Engineer: A histidine, two places before a cysteine in the same loop, marks this site on an L,D-transpeptidase catalytic domain-containing protein.

The target sequence is: MSFSINRTGGVRPGTAAVVLILSVALTGCGSGTGSAGGARTAAADAPAAASGTTQARPSRPSAGSGAPGSATAVRLPGLGARTLAAVPRTARQVVLVTGRGRNSPVSEATLYRRTDTGWEAGAQWPAHNALRGWTDDHHAGDLRSPIGVFALTDAGGRLSDPGSRLPYDRSGGFTVGGTGFEGEPLAGSFDYVVAINYNREPGTSPLDWTRPLGAGRGGGIWLHVDHGGPTHGCVSLAQRHMRELLLTLDPAQHPVVVMGDAASLAR

The starting minibinder, 75 residues long, is: MKQPILFITLELTKEQVKEIFKEQKFKIIRKNDENAEDGVKAYVVKLPSGEQLNVYVQKINDEIVKLIIPNGDFV

Modelled complex:
Amino acid sequence: MSFSINRTGGVRPGTAAVVLILSVALTGCGSGTGSAGGARTAAADAPAAASGTTQARPSRPSAGSGAPGSATAVRLPGLGARTLAAVPRTARQVVLVTGRGRNSPVSEATLYRRTDTGWEAGAQWPAHNALRGWTDDHHAGDLRSPIGVFALTDAGGRLSDPGSRLPYDRSGGFTVGGTGFEGEPLAGSFDYVVAINYNREPGTSPLDWTRPLGAGRGGGIWLHVDHGGPTHGCVSLAQRHMRELLLTLDPAQHPVVVMGDAASLAR
Amino acid sequence: MKQPILFITLELTKEQVKEIFKEQKFKIIRKNDENAEDGVKAYVVKLPSGEQLNVYVQKINDEIVKLIIPNGDFV
Repeated sequence: MSFSINRTGGVRPGTAAVVLILSVALTGCGSGTGSAGGARTAAADAPAAASGTTQARPSRPSAGSGAPGSATAVRLPGLGARTLAAVPRTARQVVLVTGRGRNSPVSEATLYRRTDTGWEAGAQWPAHNALRGWTDDHHAGDLRSPIGVFALTDAGGRLSDPGSRLPYDRSGGFTVGGTGFEGEPLAGSFDYVVAINYNREPGTSPLDWTRPLGAGRGGGIWLHVDHGGPTHGCVSLAQRHMRELLLTLDPAQHPVVVMGDAASLAR
Repeated sequence: MKQPILFITLELTKEQVKEIFKEQKFKIIRKNDENAEDGVKAYVVKLPSGEQLNVYVQKINDEIVKLIIPNGDFV
């Protein structure tokens, strides 16, 4: 369950009204019952993809016959050896999110599919990332998106399941309101969601708040529907592109996201 | 355990924000004081319950700020 309060324009609530609203929201049925401090599961499991500076490993080269005329790329583009080494050898689907710069909230996303000879690129999609850009060392509230390679295992949204191959949690809990940093409405941002497995428990709803690295390292980093401006940490795509991801990402293909600014990914 | 999305955005005066921090007993445990030109002050606070929240205060103009309390890094 989500609770959003948005007020704009020339009429503002009085302080007492705001205090009452916040007291209800902060002690409300959803937030107060499930969010007790401290990691409730103290499993300090190795962070699944908390290594923000990892390298992806390319697919094996074809047997020296490489006739790439009009063919797909042999390697994922723009990734250095360190980033490539972090891509699991079993990954057959890669969402590559490349930020324009370390401090930029603007990025681009492309879905790559493993082929016999390398990788086939999909279309390049406009994207947003966090207001302050990217970090190798994400912490709660830093307004940066985490750099790294993360598994994609769980989906959800406010809207009906469009035919997702990932487990899909349809829930009213994906309702959001208010405005983003540029004053844009946030409603509809969680119509479709794919959780990025940064500091979360794989195999659970995107709404699960288990934080294996602790609350101080943040979480709730998703692929979600674009609202037209910078995010708080997520990566956003147009609704039609989020729907295409849901129809395409397949647990049997071991999908991952590779995300970061271009310079960091080239390491 | 599922966590509901708590996402509050309010346009307030700076004095109202100060009073809210006092009345809600927000204890600032981290300031993300990057030298950013984005006009945003970013806090992590602890409530008396022990719960941790991200709290952002975005300058709108000389009088008005936007108070933003998302749950986690959502949106």

Analyst: That is target His232, which meets binder Phe7, Tyr56, Pro70 and Val75. The binder's N-terminus runs along target Leu207 to Trp209, while its helix lies against a target helix carrying Val18 and Leu22. All the structures and effects here come from computation, with none measured by experiment.

Engineer: Each mutant is built on the best design so far and compared with it. True or false: the K2L, L53E mutant would outperform the starting design.

Analyst: False, it is predicted to underperform badly. Binder Lys2 forms a salt bridge with target Asp169, which leucine cannot do, and binder Leu53 is a strand residue grazing target Leu26. The mutant has no reliable placement. Either the lost charge pair or a new charge in a nonpolar spot could be responsible.

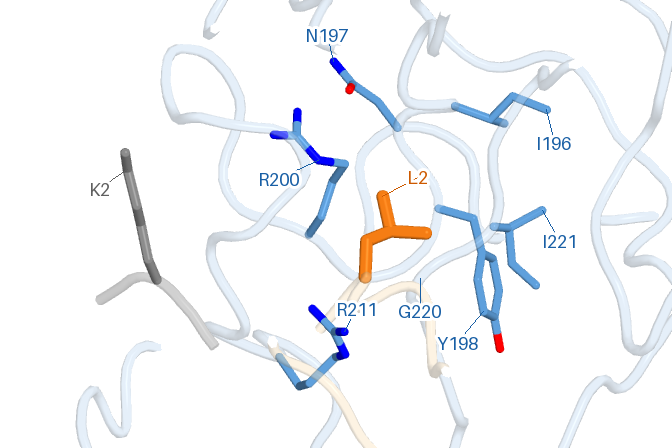
K2L is laid onto the earlier design's pose near target Tyr198, Arg200 and Arg211, with the old side chain gray, the new one orange and target residues blue. Each close-up shows one of several predicted models, with close polar atoms joined by dashes; the discussion ignores those that don't recur across predictions.

Engineer: Do R30G and D38N reduce the binder's affinity for the target?

Analyst: Yes, predicted affinity falls sharply. Binder Arg30 rests against target His139, a contact glycine gives up. Binder Asp38, in a loop, pairs with target Arg132, whereas neutral asparagine hydrogen-bonds to the backbone of target Asn103. Bonds at the binder's N-terminus also disappear, and neither mutation can be blamed alone.

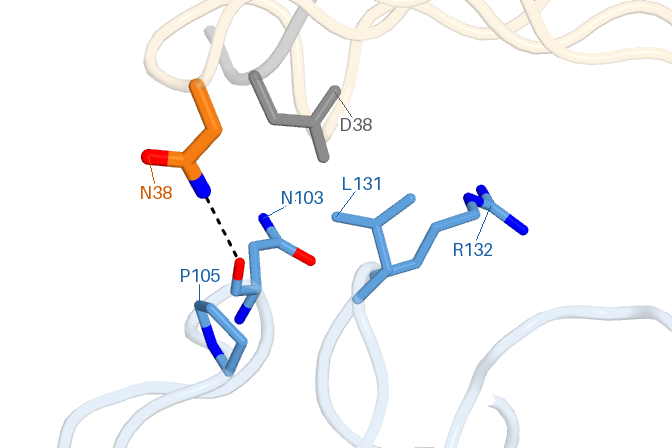
D38N is shown with target Asn103, Leu131 and Arg132.

Engineer: Gain, loss or no change from A42P?

Analyst: A large predicted loss. Binder Ala42, in the third strand, only brushes target Arg132, Gly141 and Leu143, yet with proline no dependable complex emerges. Proline lacks an amide hydrogen and restricts the backbone, so it probably distorts the sheet facing the target.

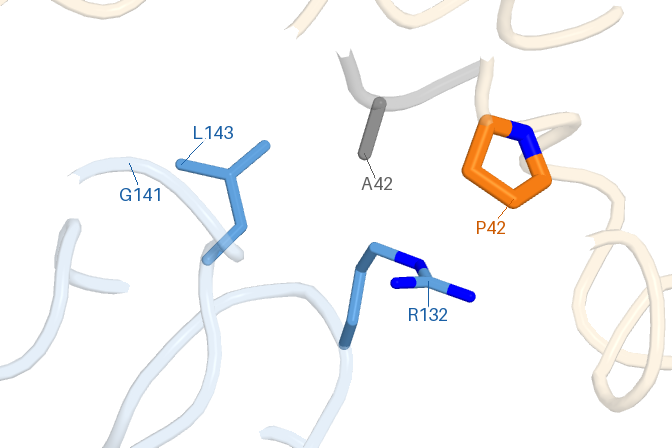
A42P is shown with target Arg132, Gly141 and Leu143.

Engineer: What does M1L do to affinity?

Analyst: It lowers predicted affinity greatly. The backbone of binder Met1 hydrogen-bonds to target Asp208 and Trp209, and the residue leans on that tryptophan. Leucine hardly reaches either, and the binder shifts, parting its Ile68 from target Phe181. Leucine has the same backbone groups, so perhaps the flexible methionine side chain helps seat them.

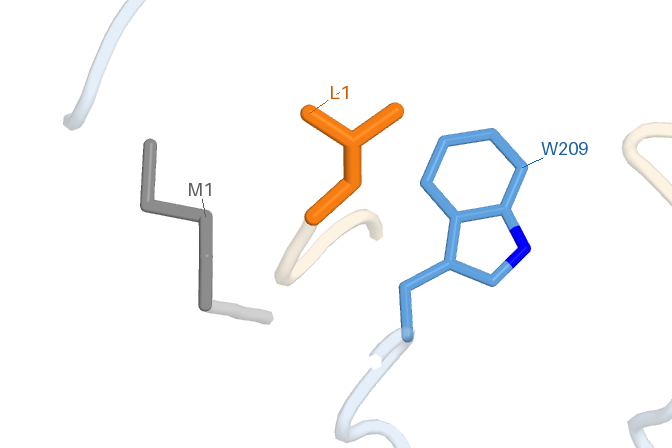
M1L is shown beside target Trp209, with the old binder laid onto the new pose.

Engineer: Describe how the Q52F, D73M mutant binds compared with the best design so far.

Analyst: It is predicted to bind more weakly. Binder Gln52 hydrogen-bonds to the backbone of target Ala215, while phenylalanine merely skims target Arg40. Binder Asp73 bonds to target His138, Gly219 and Gly233, and methionine trades that network for contact with target Trp222. Nonpolar side chains seem a poor exchange in at least one of these loop positions.

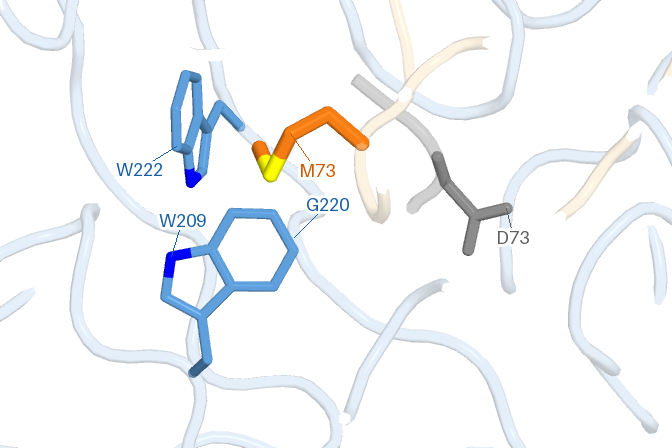
D73M is shown with target Trp209, Gly220 and Trp222, the old binder laid onto the new pose.

Engineer: How would M1L with Q52R change the interaction?

Analyst: It would be expected to weaken it. Binder Leu1 finds no lasting contact, and binder Arg52 only grazes target Gly216, forfeiting glutamine's bond to target Ala215. The backbone bond from binder Gln3 to target Leu207 goes too. The contacts don't explain why the drop is smaller than with M1L alone.

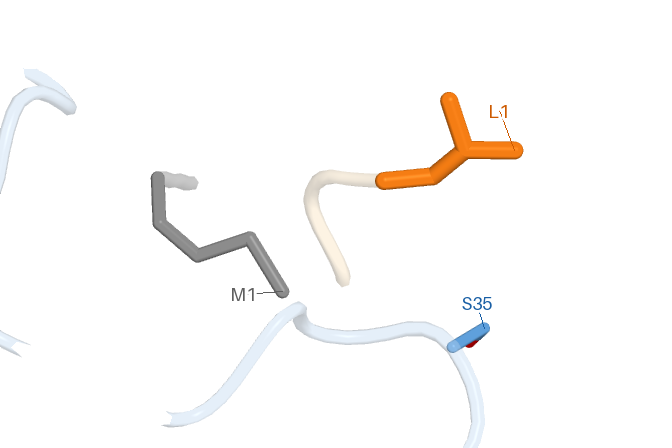
M1L is shown near target Ser35, with the old binder laid onto the new pose.

Engineer: True or false: the P4Y, D38I mutant would outperform the best design so far.

Analyst: False, it would fall far short in predicted binding. Binder position 4 hardly meets the target with either residue. Binder Ile38 still lies against target Leu131 but cannot form aspartate's salt bridge with target Arg132. The binder also moves, separating its Lys2 from target Asp169. The missing charge may matter, as may the loss of proline's rigidity.

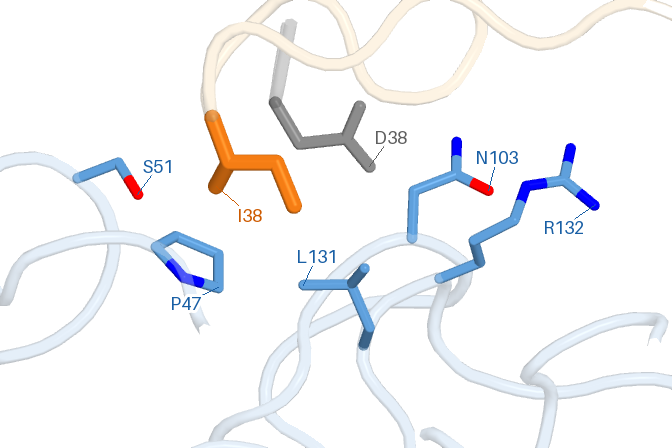
D38I is shown with target Asn103, Leu131 and Arg132.

Engineer: Does A36L reduce affinity?

Analyst: Yes, computed affinity drops steeply. Binder Ala36 sits in a loop just within reach of target Arg132, and the leucine mutant cannot be placed with confidence. Extra bulk might crowd that loop, but so light a contact explains little.

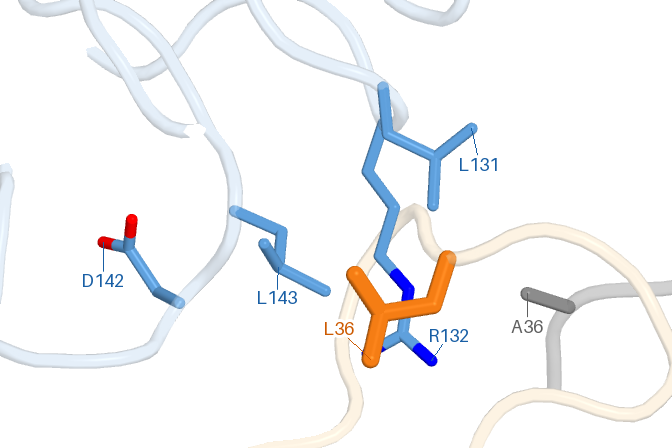
A36L is laid onto the earlier design's pose, with target Leu131, Arg132, Asp142 and Leu143.

Engineer: Gain, loss or no change from D38E?

Analyst: A large loss, as modelled. Binder Asp38 touches target Leu131 while pairing with target Arg132. Glutamate keeps the charge and adds only a methylene, yet leaves the binding arrangement uncertain. Alongside the asparagine and isoleucine mutants, this suggests the position needs aspartate's short reach, and perhaps its charge too.

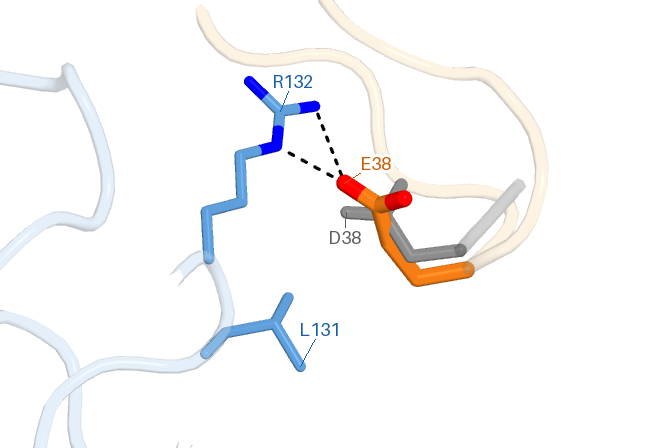
D38E is shown with target Leu131 and Arg132.

Engineer: What does Y56F do to affinity?

Analyst: It lowers the expected affinity a great deal. Binder Tyr56, on the fourth strand, nestles against target Gly141, Leu143 and His232, and phenylalanine yields no trustworthy pose. Only the hydroxyl is removed. It may suit these partly polar surroundings, but no hydrogen bond to the target is evident to explain the effect.

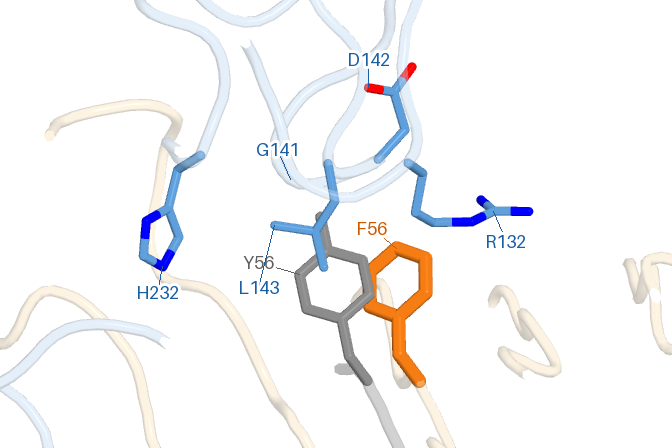
Y56F is shown with target Gly141, Leu143 and His232.

Engineer: Describe how the G50L, V75A mutant binds compared with the best design so far.

Analyst: It is predicted to bind more tightly, and both mutations carry forward. Binder Gly50, in a loop, has no consistent partner, while leucine just reaches target Leu26. At the binder's C-terminus, alanine gives up valine's packing against target Leu186 and His227. It keeps target Phe190 and the backbone bonds to His232, and its backbone now bonds to His227. A smaller side chain may let the terminus settle, though either mutation could supply the gain.

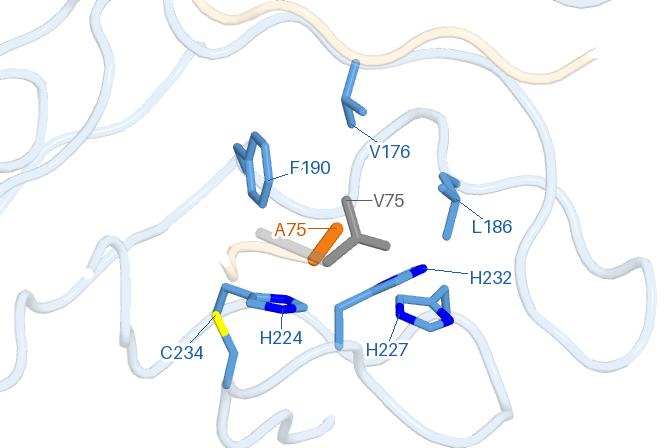
V75A is shown with target Leu186, Phe190, His227 and His232.

Engineer: How would I5V with D73Y change the interaction?

Analyst: It would weaken it severely, by prediction. Binder Ile5 fits against target Phe190, Leu207 and Trp222, while binder Asp73 bonds to target His138 and nearby glycines. The mutant has no convincing position. Valine may underfill the hydrophobic patch, or tyrosine may be too bulky for the polar network.

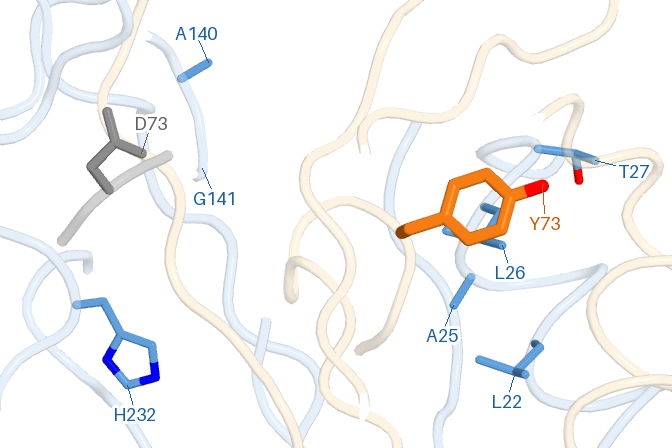
D73Y is laid onto the earlier design's pose, with target Leu26, Ala140, Gly141 and His232.

Engineer: True or false: the N32H mutant would outperform the best design so far.

Analyst: True, it is predicted to outperform it, so N32H joins G50L and V75A. Like asparagine, binder His32 bonds through its backbone to target Arg132 and also bonds to the backbone of target Ala140. It replaces a hydrogen bond to target Gly141 with packing, so the ring may fit this loop more snugly. Binder Gln52 gains a bond to target Gly216, although binder Asp38 leaves target Leu131 and binder Ala75 loses its bond to target His227.

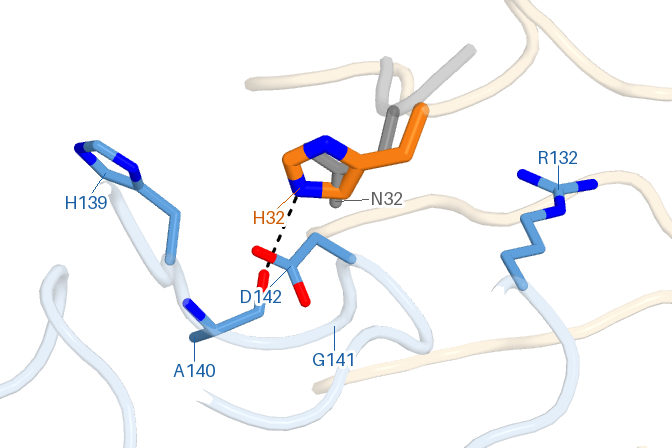
N32H is shown with target Arg132, Ala140, Gly141 and Asp142.

Engineer: Do L12V and A42P reduce affinity?

Analyst: Yes, the predicted reduction is large. Binder Leu12, on the first strand, contacts target Val18, and binder Ala42 lies lightly by target Gly141. No reliable complex emerges for the mutant. Proline is already very damaging alone, so this says little about valine.

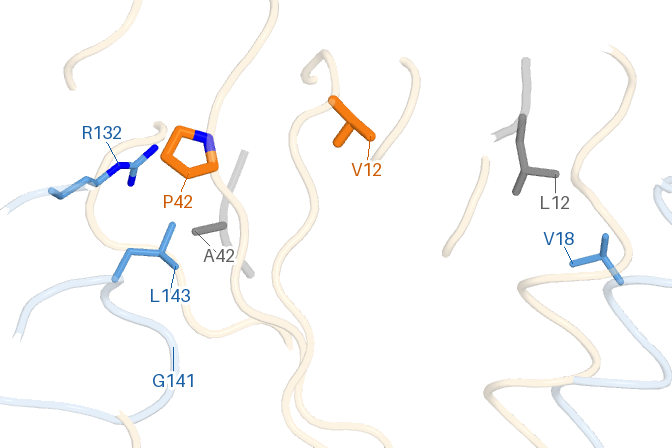
L12V and A42P are laid onto the earlier design's pose, with target Val18, Arg132, Gly141 and Leu143.

Engineer: Gain, loss or no change from A42P with L50G?

Analyst: A heavy computed loss. Binder Leu50 now rests on target Gly30, and glycine removes that side chain. The mutant's placement is unresolved, but proline in the strand could account for that, leaving the value of Leu50 open.

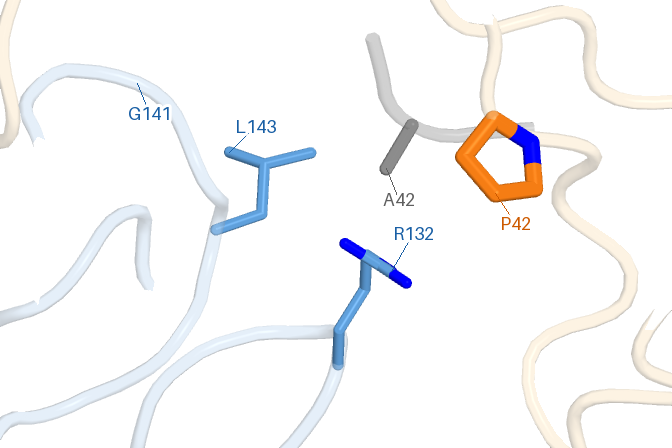
A42P is shown beside target Arg132, Gly141 and Leu143.

Engineer: What do K25G and A42P do to affinity?

Analyst: They lower modelled affinity drastically. Binder Lys25, in a loop, has no stable target contact to lose, and the mutant again lacks a credible pose. That happens with every A42P mutant, which points toward a disturbed strand.

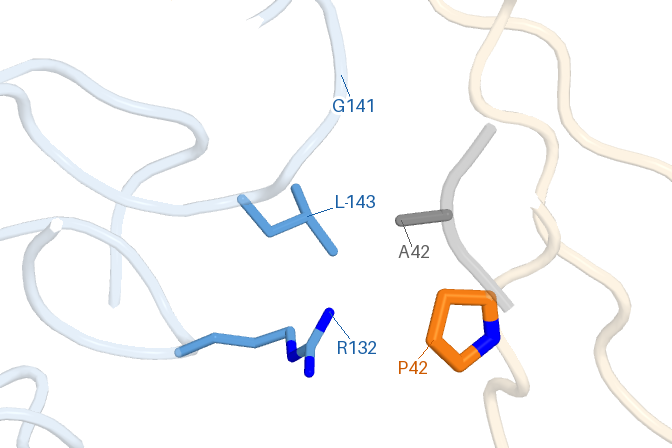
A42P appears with target Arg132, Gly141 and Leu143.

Engineer: Describe how the K25G, N61S mutant binds compared with the best design so far.

Analyst: It is expected to bind more weakly. Neither binder position holds a target contact before or after, so local contacts don't explain it. Elsewhere, binder Thr9 leaves target Gly178, and binder Asp73 loses its packing against target His138 and its backbone bond with target Gly233. An indirect change in shape or flexibility is plausible.

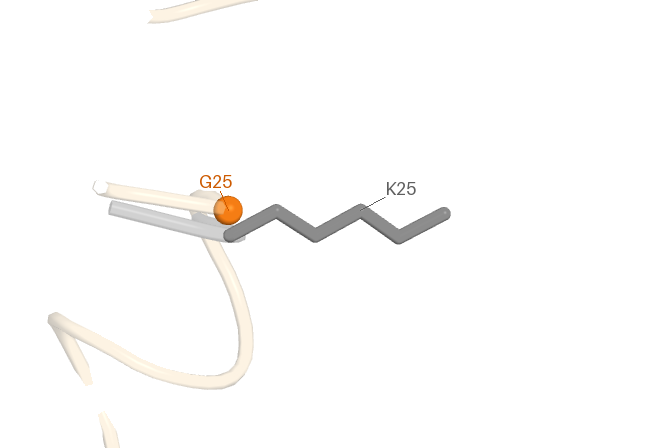
K25G is shown with no target residue close enough to be drawn.

Engineer: Which design is best overall?

Analyst: The one carrying N32H, G50L and V75A. It is predicted to bind far better than the start, with a confidently modelled interface.

Its sequence is: MKQPILFITLELTKEQVKEIFKEQKFKIIRKHDENAEDGVKAYVVKLPSLEQLNVYVQKINDEIVKLIIPNGDFA

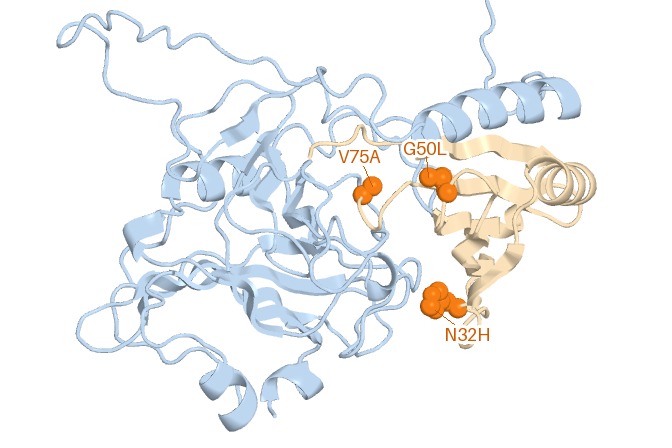
The whole final complex is shown with the target pale blue, the binder pale orange and the side chains changed by N32H, G50L and V75A as orange spheres.

Engineer: What does this target want from a binder?

Analyst: The predictions favor a binder anchored at both ends. At the N-terminus, they favor Met1 and backbone pairing along target Leu207 to Trp209, with a positive Lys2 facing target Asp169. Hydrophobic binder Ile5 and Phe74 cover target Phe190 and Trp222. At the C-terminus, a short polar Asp73 meets target His138, and a small Ala75 bonds through its backbone to target His232.

In between, they favor binder Asp38 against target Arg132, binder His32 on the target loop from Ala140 to Asp142, and binder Tyr56, hydroxyl included, beside target His232. Nonpolar binder Leu12, Ile20, Leu50 and Leu53 line the target's helical stretch from Val18 to Gly30, though the benefit of Leu50 cannot be separated from that of Ala75.

They disfavor proline at binder position 42, leucine at 36, and mutation pairs that strip away the salt bridges or the Asp73 network. Even conservative swaps deserve caution, since M1L, D38E and Y56F each bring a large predicted loss on their own.